Student: The target is a DUF6565 domain-containing protein.

Target sequence: MKKVLFMLLVMFALSACQSKDSYVKEFSDFVDKVEMEAADYTDKDWKKADLKFSDLSTNLYAKFEEELNADEKAEIIKLQATYAGLKMKAGVKDAAKKVDKFLDGLKEGTK

Starting minibinder: EKEAKRLIAQLFSGIVRIFKKLAKNGGSDVKELKAQVINDFRNFEKQLKAADGDDDKAAVALTEELVKYLLDEIDTAFKAIIHVSN

Predicted complex (target, then binder):
């Protein structure tokens, strides 16, 4: 038990300096949060999520790309595909609302 | 109108399944799954044009806007995944 605590403290100190493992965990935590909360996301929430996804997929990925092994790159791909699936699932609900608003606007404007 | 909503729901469900497969397989099938998404869009457009023979132009215009939106979202996602897979 105390040996496990010491190992955790050593790992925490190593991760305090922005690492590839911190990046992979940050991406994973982000996608988990989206999966848990997306049913309640507004358009504003999705815009913020898209910005974070873009940063994780481009800027942060480029920073750590050379340090990632094949398994870690496959994990990033899994996270990216999971996010896209969550966004498409939410897009069905938003598309239905946009269809209804568009049709209502046409009825008022084109009678 | 009722047919267009059904086709849209069918398209979204198919695309969600494709992204779930891509997540499960870790990107090993990304080119094949992208081709399947493109084919699903082509089939959707064919079915919509066949159903649109007597539909009003407002429903067609709305569907075209939705397709543009979906294509942009899908292209962004595949570009990110292909970048990592290289």

Tutor: Every structure and effect here is predicted, and none is measured.

Student: Binder Ile15 rests against target Met88, and binder Leu62 against target Phe102. Does p.Ile15Pro with p.Leu62Ser reduce the binder's affinity for the target?

Tutor: Yes, predicted affinity seems to decrease, so the start remains the parent sequence. No reliable bound arrangement emerges. Proline may disrupt helix 1 and serine may give up a hydrophobic contact on helix 3, but their effects cannot be separated.

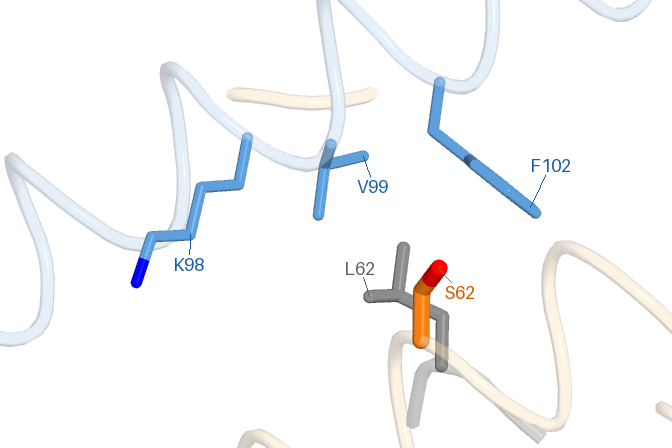
The p.Leu62Ser site, with the old side chain gray, the new one orange, and target Lys98, Val99 and Phe102 blue. The close-ups each come from a single predicted structure, whose polar contacts are dashed; a bond that most other predictions lack is treated as absent in the text.

Student: Binder Ala80 grazes target Ser57 and Gln80. Does p.Ala80His reduce binding to the target?

Tutor: Yes, it reduces predicted binding, and the change is dropped. The binder's placement becomes uncertain, perhaps because the ring is too large for this spot.

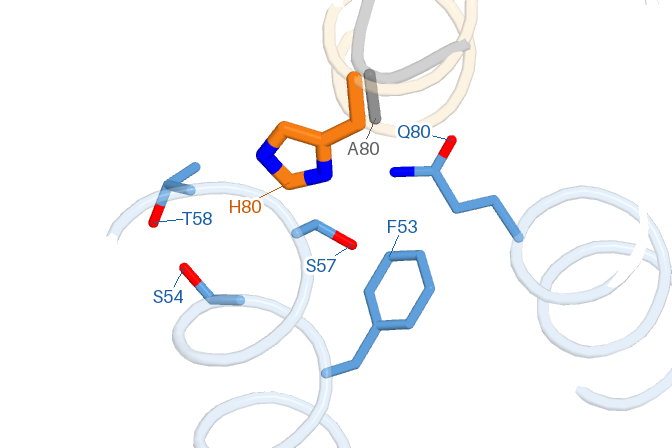
The p.Ala80His site with target Phe53, Ser57 and Gln80.

Student: Binder His83 lies against target Tyr61. Could you help me understand how p.His83Pro affects recognition of the target?

Tutor: Predicted recognition suffers, so His83 stays. The complex cannot be modelled with confidence. Proline probably removes a ring-to-ring contact and strains the end of helix 3.

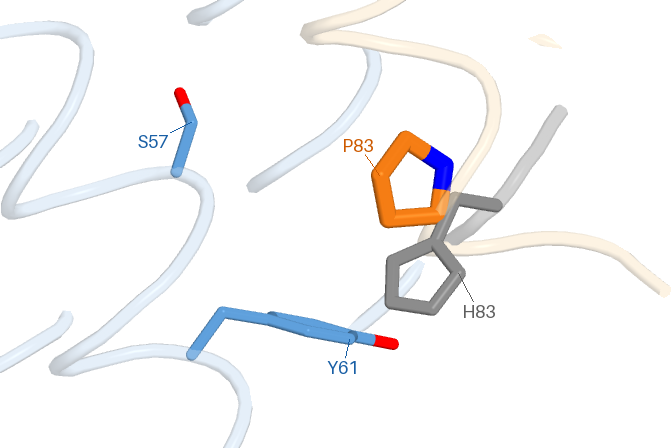
The p.His83Pro site with target Ser57 and Tyr61.

Student: Binder Phe19 covers target Ala81, Ala84 and Met88, and binder Leu22 shares Ala81. Predict the consequence of p.Phe19Met with p.Leu22Lys for target engagement.

Tutor: Probably weaker engagement, and the parent sequence stands. The candidate finds no convincing fit. Losing the ring, placing a charge by a nonpolar patch, or both could be responsible.

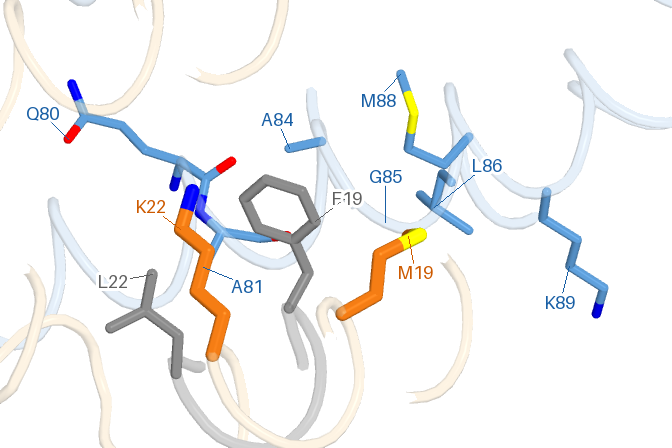
Changes p.Phe19Met and p.Leu22Lys, overlaid on the earlier pose, with target Ala81, Ala84 and Met88.

Student: Binder Phe41, in helix 2, has no consistent target contact, while binder Ala77 brushes target Ala84. Does p.Phe41Leu with p.Ala77Leu strengthen or weaken the complex?

Tutor: It strengthens the modelled complex, and both changes enter the parent sequence. Leu77 reaches target Phe53, Tyr83 and Ala84. Binder Ala80 gains target Phe53 and a backbone hydrogen bond to target Gln80, though binder Ala23 and Leu66 lose contacts. Leu77 plausibly fills a hydrophobic hollow, but Leu41 may also contribute.

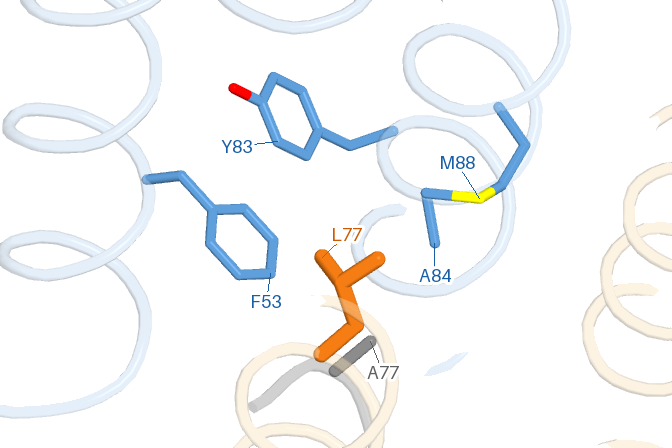
The p.Ala77Leu site with target Phe53, Tyr83 and Ala84.

Student: Binder Glu73 forms a salt bridge with target Lys87, near the like-charged target Asp50. Binder Ile81 meets target Gln80 and Ala81. So if I introduce p.Glu73Asp and p.Ile81Gln, does binding go down?

Tutor: Yes, predicted binding drops sharply, and neither is kept. No dependable pose remains. Aspartate may be too short for the bridge, and glutamine too polar to replace isoleucine.

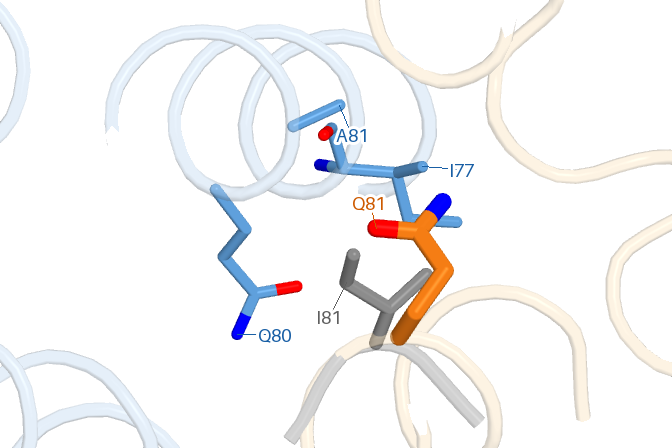
Change p.Ile81Gln, overlaid on the earlier pose, with target Ile77, Gln80 and Ala81.

Student: Binder Ile74 touches target Met88. Does p.Ile74Phe reduce the binder's affinity?

Tutor: Yes, computed affinity seems to decrease greatly, so Ile74 stays. The binder has no clear placement, suggesting that the rigid ring crowds the interface.

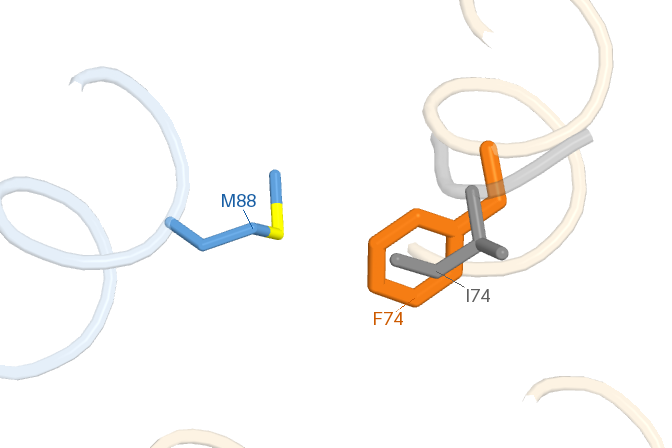
The p.Ile74Phe site with target Met88.

Student: Binder Val16 sits against target Met88 and Lys89. Does p.Val16Leu reduce binding?

Tutor: Yes, it reduces predicted binding and is set aside. Leu16 meets target Gly85 instead, while binder Ile8 gains target Val92 and binder Phe12 loses target Ala95. The longer side chain may shift helix 1.

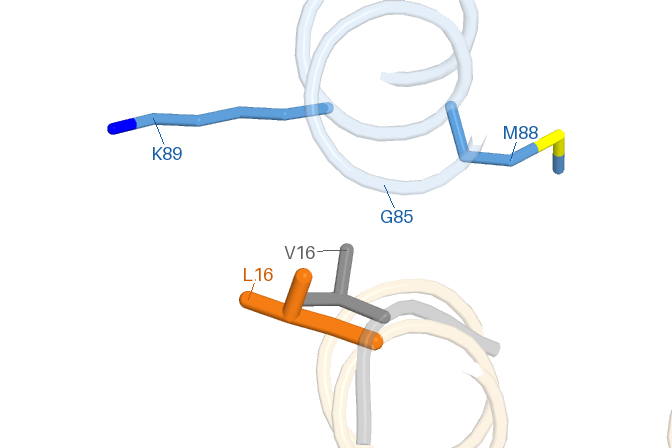
The p.Val16Leu site with target Gly85, Met88 and Lys89.

Student: Binder Ala80 touches target Phe53, and its backbone bonds to target Gln80. I wonder how p.Ala80Gly affects recognition.

Tutor: Recognition is expected to suffer, so alanine stays. Gly80 makes backbone hydrogen bonds to target Ser57 and Gln80 but loses Phe53, and binder Phe19 and Ile81 also lose contacts. Reduced packing and a more flexible helix probably outweigh the added bonding.

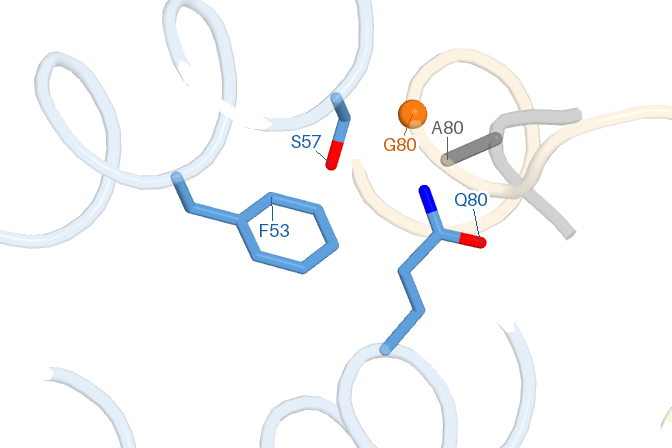
The p.Ala80Gly site with target Phe53, Ser57 and Gln80.

Student: Binder Gly26, in a loop, only skims target Ile77. Predict the consequence of p.Gly26Pro for engagement.

Tutor: Probably much stronger engagement, and this candidate becomes the parent sequence. Pro26 settles against target Ala74 and Ile77, and binder Leu22 also reaches that isoleucine. Proline likely adds nonpolar surface while stiffening the loop.

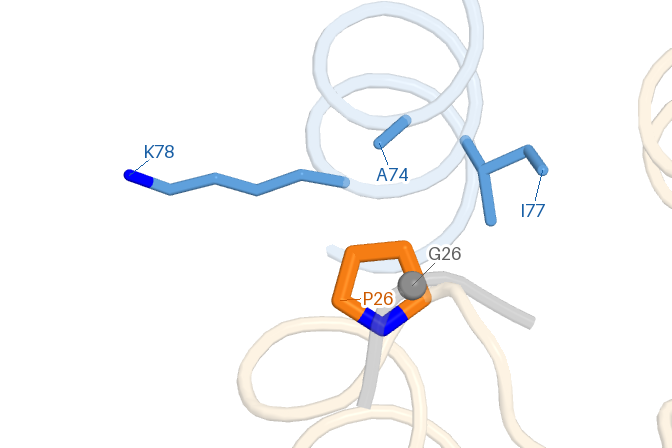
The p.Gly26Pro site with target Ala74, Ile77 and Lys78.

Student: Binder Val16 still meets target Met88 and Lys89, and binder Ala80 meets target Phe53 and Gln80. Does p.Val16Leu with p.Ala80Pro strengthen or weaken the complex?

Tutor: It is predicted to do neither, so the parent sequence stands. Leu16 again moves to target Gly85, while Pro80 contacts target Phe53 and Ser57 without the hydrogen bond. Its compact ring may offset a cost from Leu16, though no candidate isolates Pro80.

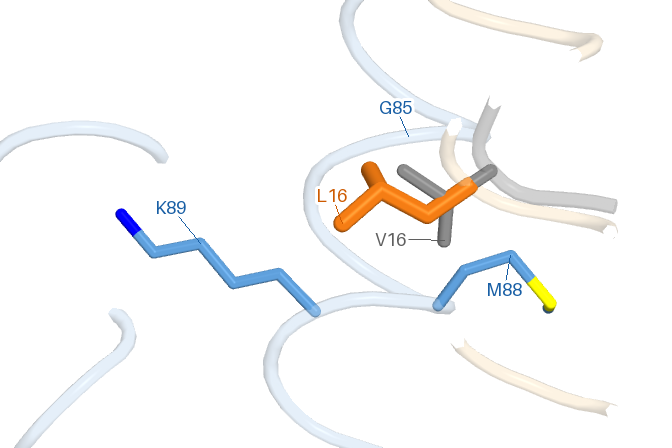
The p.Val16Leu site with target Gly85, Met88 and Lys89.

Student: Binder Phe19 now spans target Ala84, Gly85 and Met88. So if I introduce p.Phe19Leu, does binding go down?

Tutor: Yes, modelled binding drops, and Phe19 stays. Leucine keeps Ala84 and Gly85 but loses Met88. These small target residues seem to leave room that a broad ring fills better.

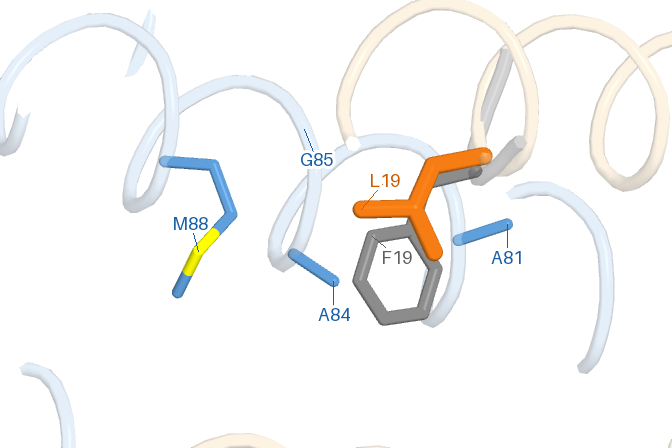
The p.Phe19Leu site with target Ala84, Gly85 and Met88.

Student: Binder Glu1 leans on target Leu103. Does p.Glu1Ser reduce the binder's affinity?

Tutor: No, predicted affinity seems to increase, and Ser1 joins the parent sequence. It has no lasting target contact, so the contacts do not explain the gain.

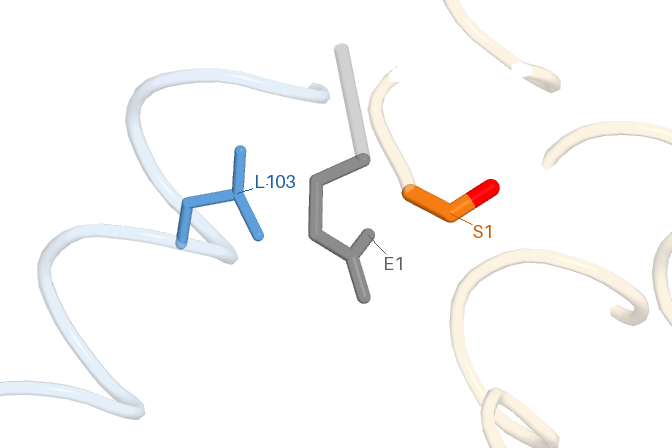
The p.Glu1Ser site with target Leu103.

Student: Binder Leu22 contacts target Ile77 and Ala81. Does p.Leu22Ile reduce binding?

Tutor: No, computed binding holds, though Leu22 is retained. Ile22 keeps only Ala81, so a similar hydrophobic side chain appears sufficient.

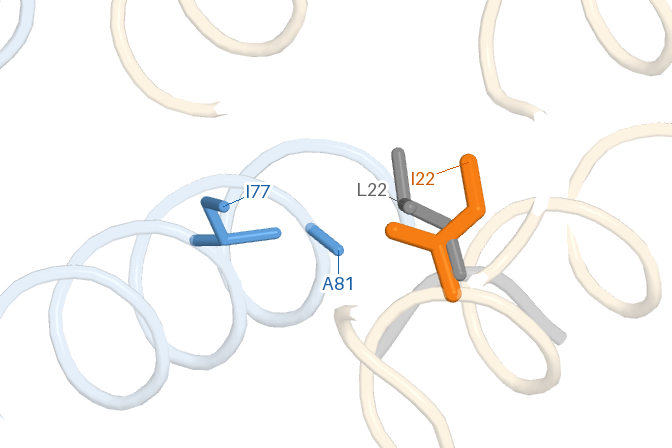
The p.Leu22Ile site with target Ile77 and Ala81.

Student: Binder Asp56, in a loop, has no regular partner on the target. Could you help me understand the effect of p.Asp56Asn on recognition?

Tutor: Predicted recognition looks essentially the same, and the parent sequence is unchanged. Asn56 just brushes target Leu106, probably too lightly to matter.

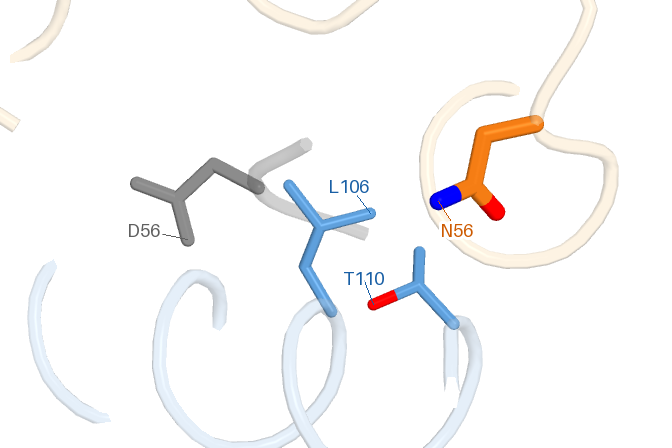
Change p.Asp56Asn, with the old binder overlaid on the new pose, beside target Leu106 and Thr110.

Student: Binder Phe12 lies on target Met88, Gly91 and Val92, while binder Ile74 now only grazes Met88. Predict the consequence of p.Phe12Glu with p.Ile74Ala for engagement.

Tutor: Probably stronger engagement, and both are carried forward. Glu12 lies along target Lys89, Val92 and Lys93, forming a salt bridge with Lys93, and Ala74 fits against Met88. Binder Ile8, Leu11 and Ala59 gain contacts, while binder Val16 and Leu62 lose some and binder Lys5 loses its bridge to target Asp100. Charge pairing and extra room around Met88 may both help, but neither change can take sole credit.

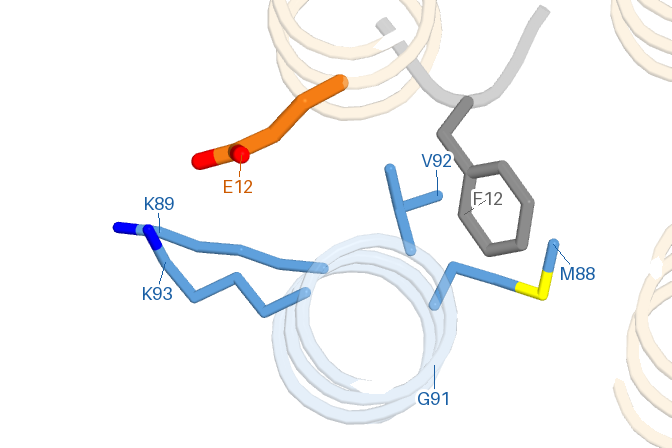
The p.Phe12Glu site with target Lys89, Val92 and Lys93.

Student: Binder Ile81 rests on target Gln80. Does p.Ile81Asn strengthen or weaken the complex?

Tutor: It greatly weakens the predicted complex, so Ile81 stays. Asn81 touches target Phe53 and makes a backbone hydrogen bond to Gln80. Despite other gains, binder Ala80 loses its own bond to Gln80, binder Leu77 loses Phe53, and binder Leu22 loses target Ile77. A polar residue here seems to unsettle the hydrophobic packing.

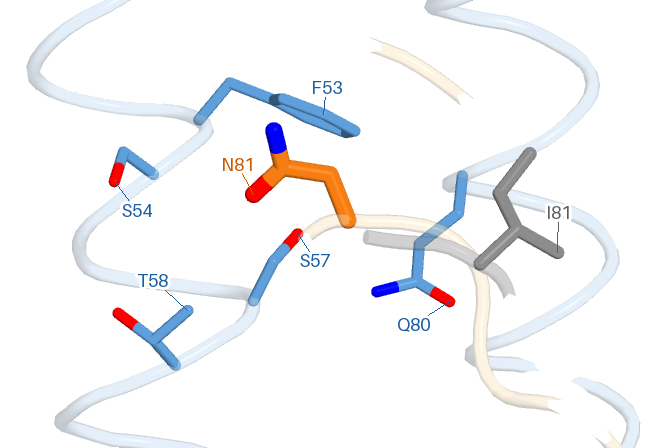
Change p.Ile81Asn, with the old binder overlaid on the new pose, beside target Phe53, Ser57 and Gln80.

Student: Binder Ile8 touches target Ala96 and Val99, and binder Phe19 covers target Ala84, Gly85 and Met88. So if I introduce p.Ile8Val and p.Phe19Lys, does binding go down?

Tutor: Yes, predicted binding drops steeply, and neither is kept. No trustworthy complex emerges. Burying lysine in a nonpolar patch is a likely cause, although the shorter Val8 may contribute.

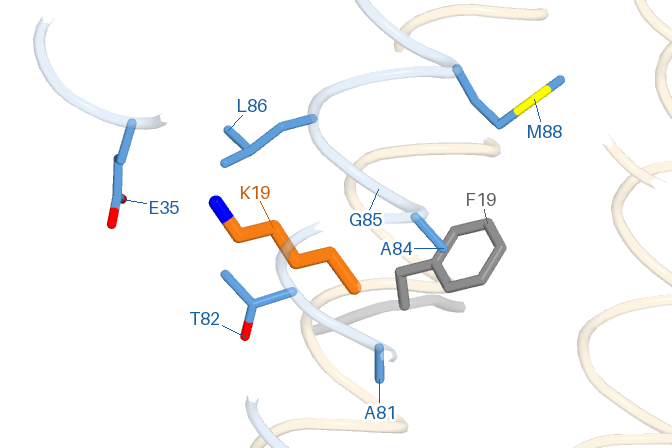
The p.Phe19Lys site with target Ala84, Gly85 and Met88.

Student: Which candidate is best overall?

Tutor: The one carrying p.Glu1Ser, p.Phe12Glu, p.Gly26Pro, p.Phe41Leu, p.Ile74Ala and p.Ala77Leu, which is predicted to bind far better than the start.

Its sequence: SKEAKRLIAQLESGIVRIFKKLAKNPGSDVKELKAQVINDLRNFEKQLKAADGDDDKAAVALTEELVKYLLDEADTLFKAIIHVSN

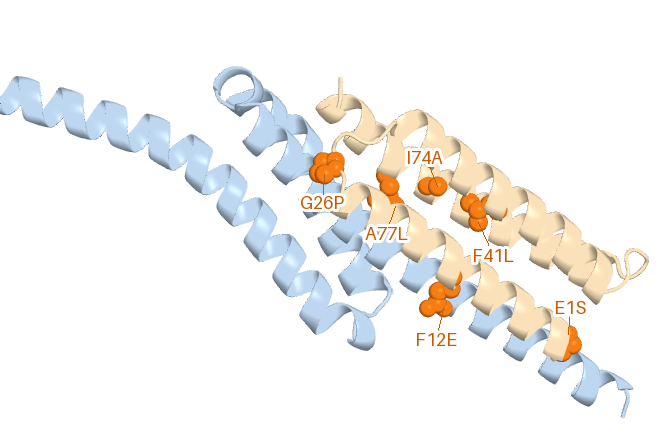
The whole final complex, with the target pale blue, the binder pale orange and side chains that differ from the start as orange spheres.

Student: What does this target want from a binder?

Tutor: The predictions favor a largely hydrophobic face on binder helices 1 and 3. That means an aromatic ring at position 19 over target Ala84, Gly85 and Met88, isoleucine at 81 against target Gln80, leucine or isoleucine at 22, and a loop proline at 26 against target Ala74 and Ile77. Position 80 suits a compact side chain that reaches target Phe53. Binder Ile15, Leu62 and His83 supply further packing, and binder Glu73 pairs with target Lys87.

With support only from paired changes, they also favor leucine at binder position 77, alanine at 74 and glutamate at 12 near target Lys93. They argue against leucine or lysine at 19, polar amides at 81, a bulky ring at 74 or 80, glycine at 80 and leucine alone at 16. Proline depends on its setting: it is favored in the loop and apparently tolerated at 80, but disfavored at 83 and possibly at 15.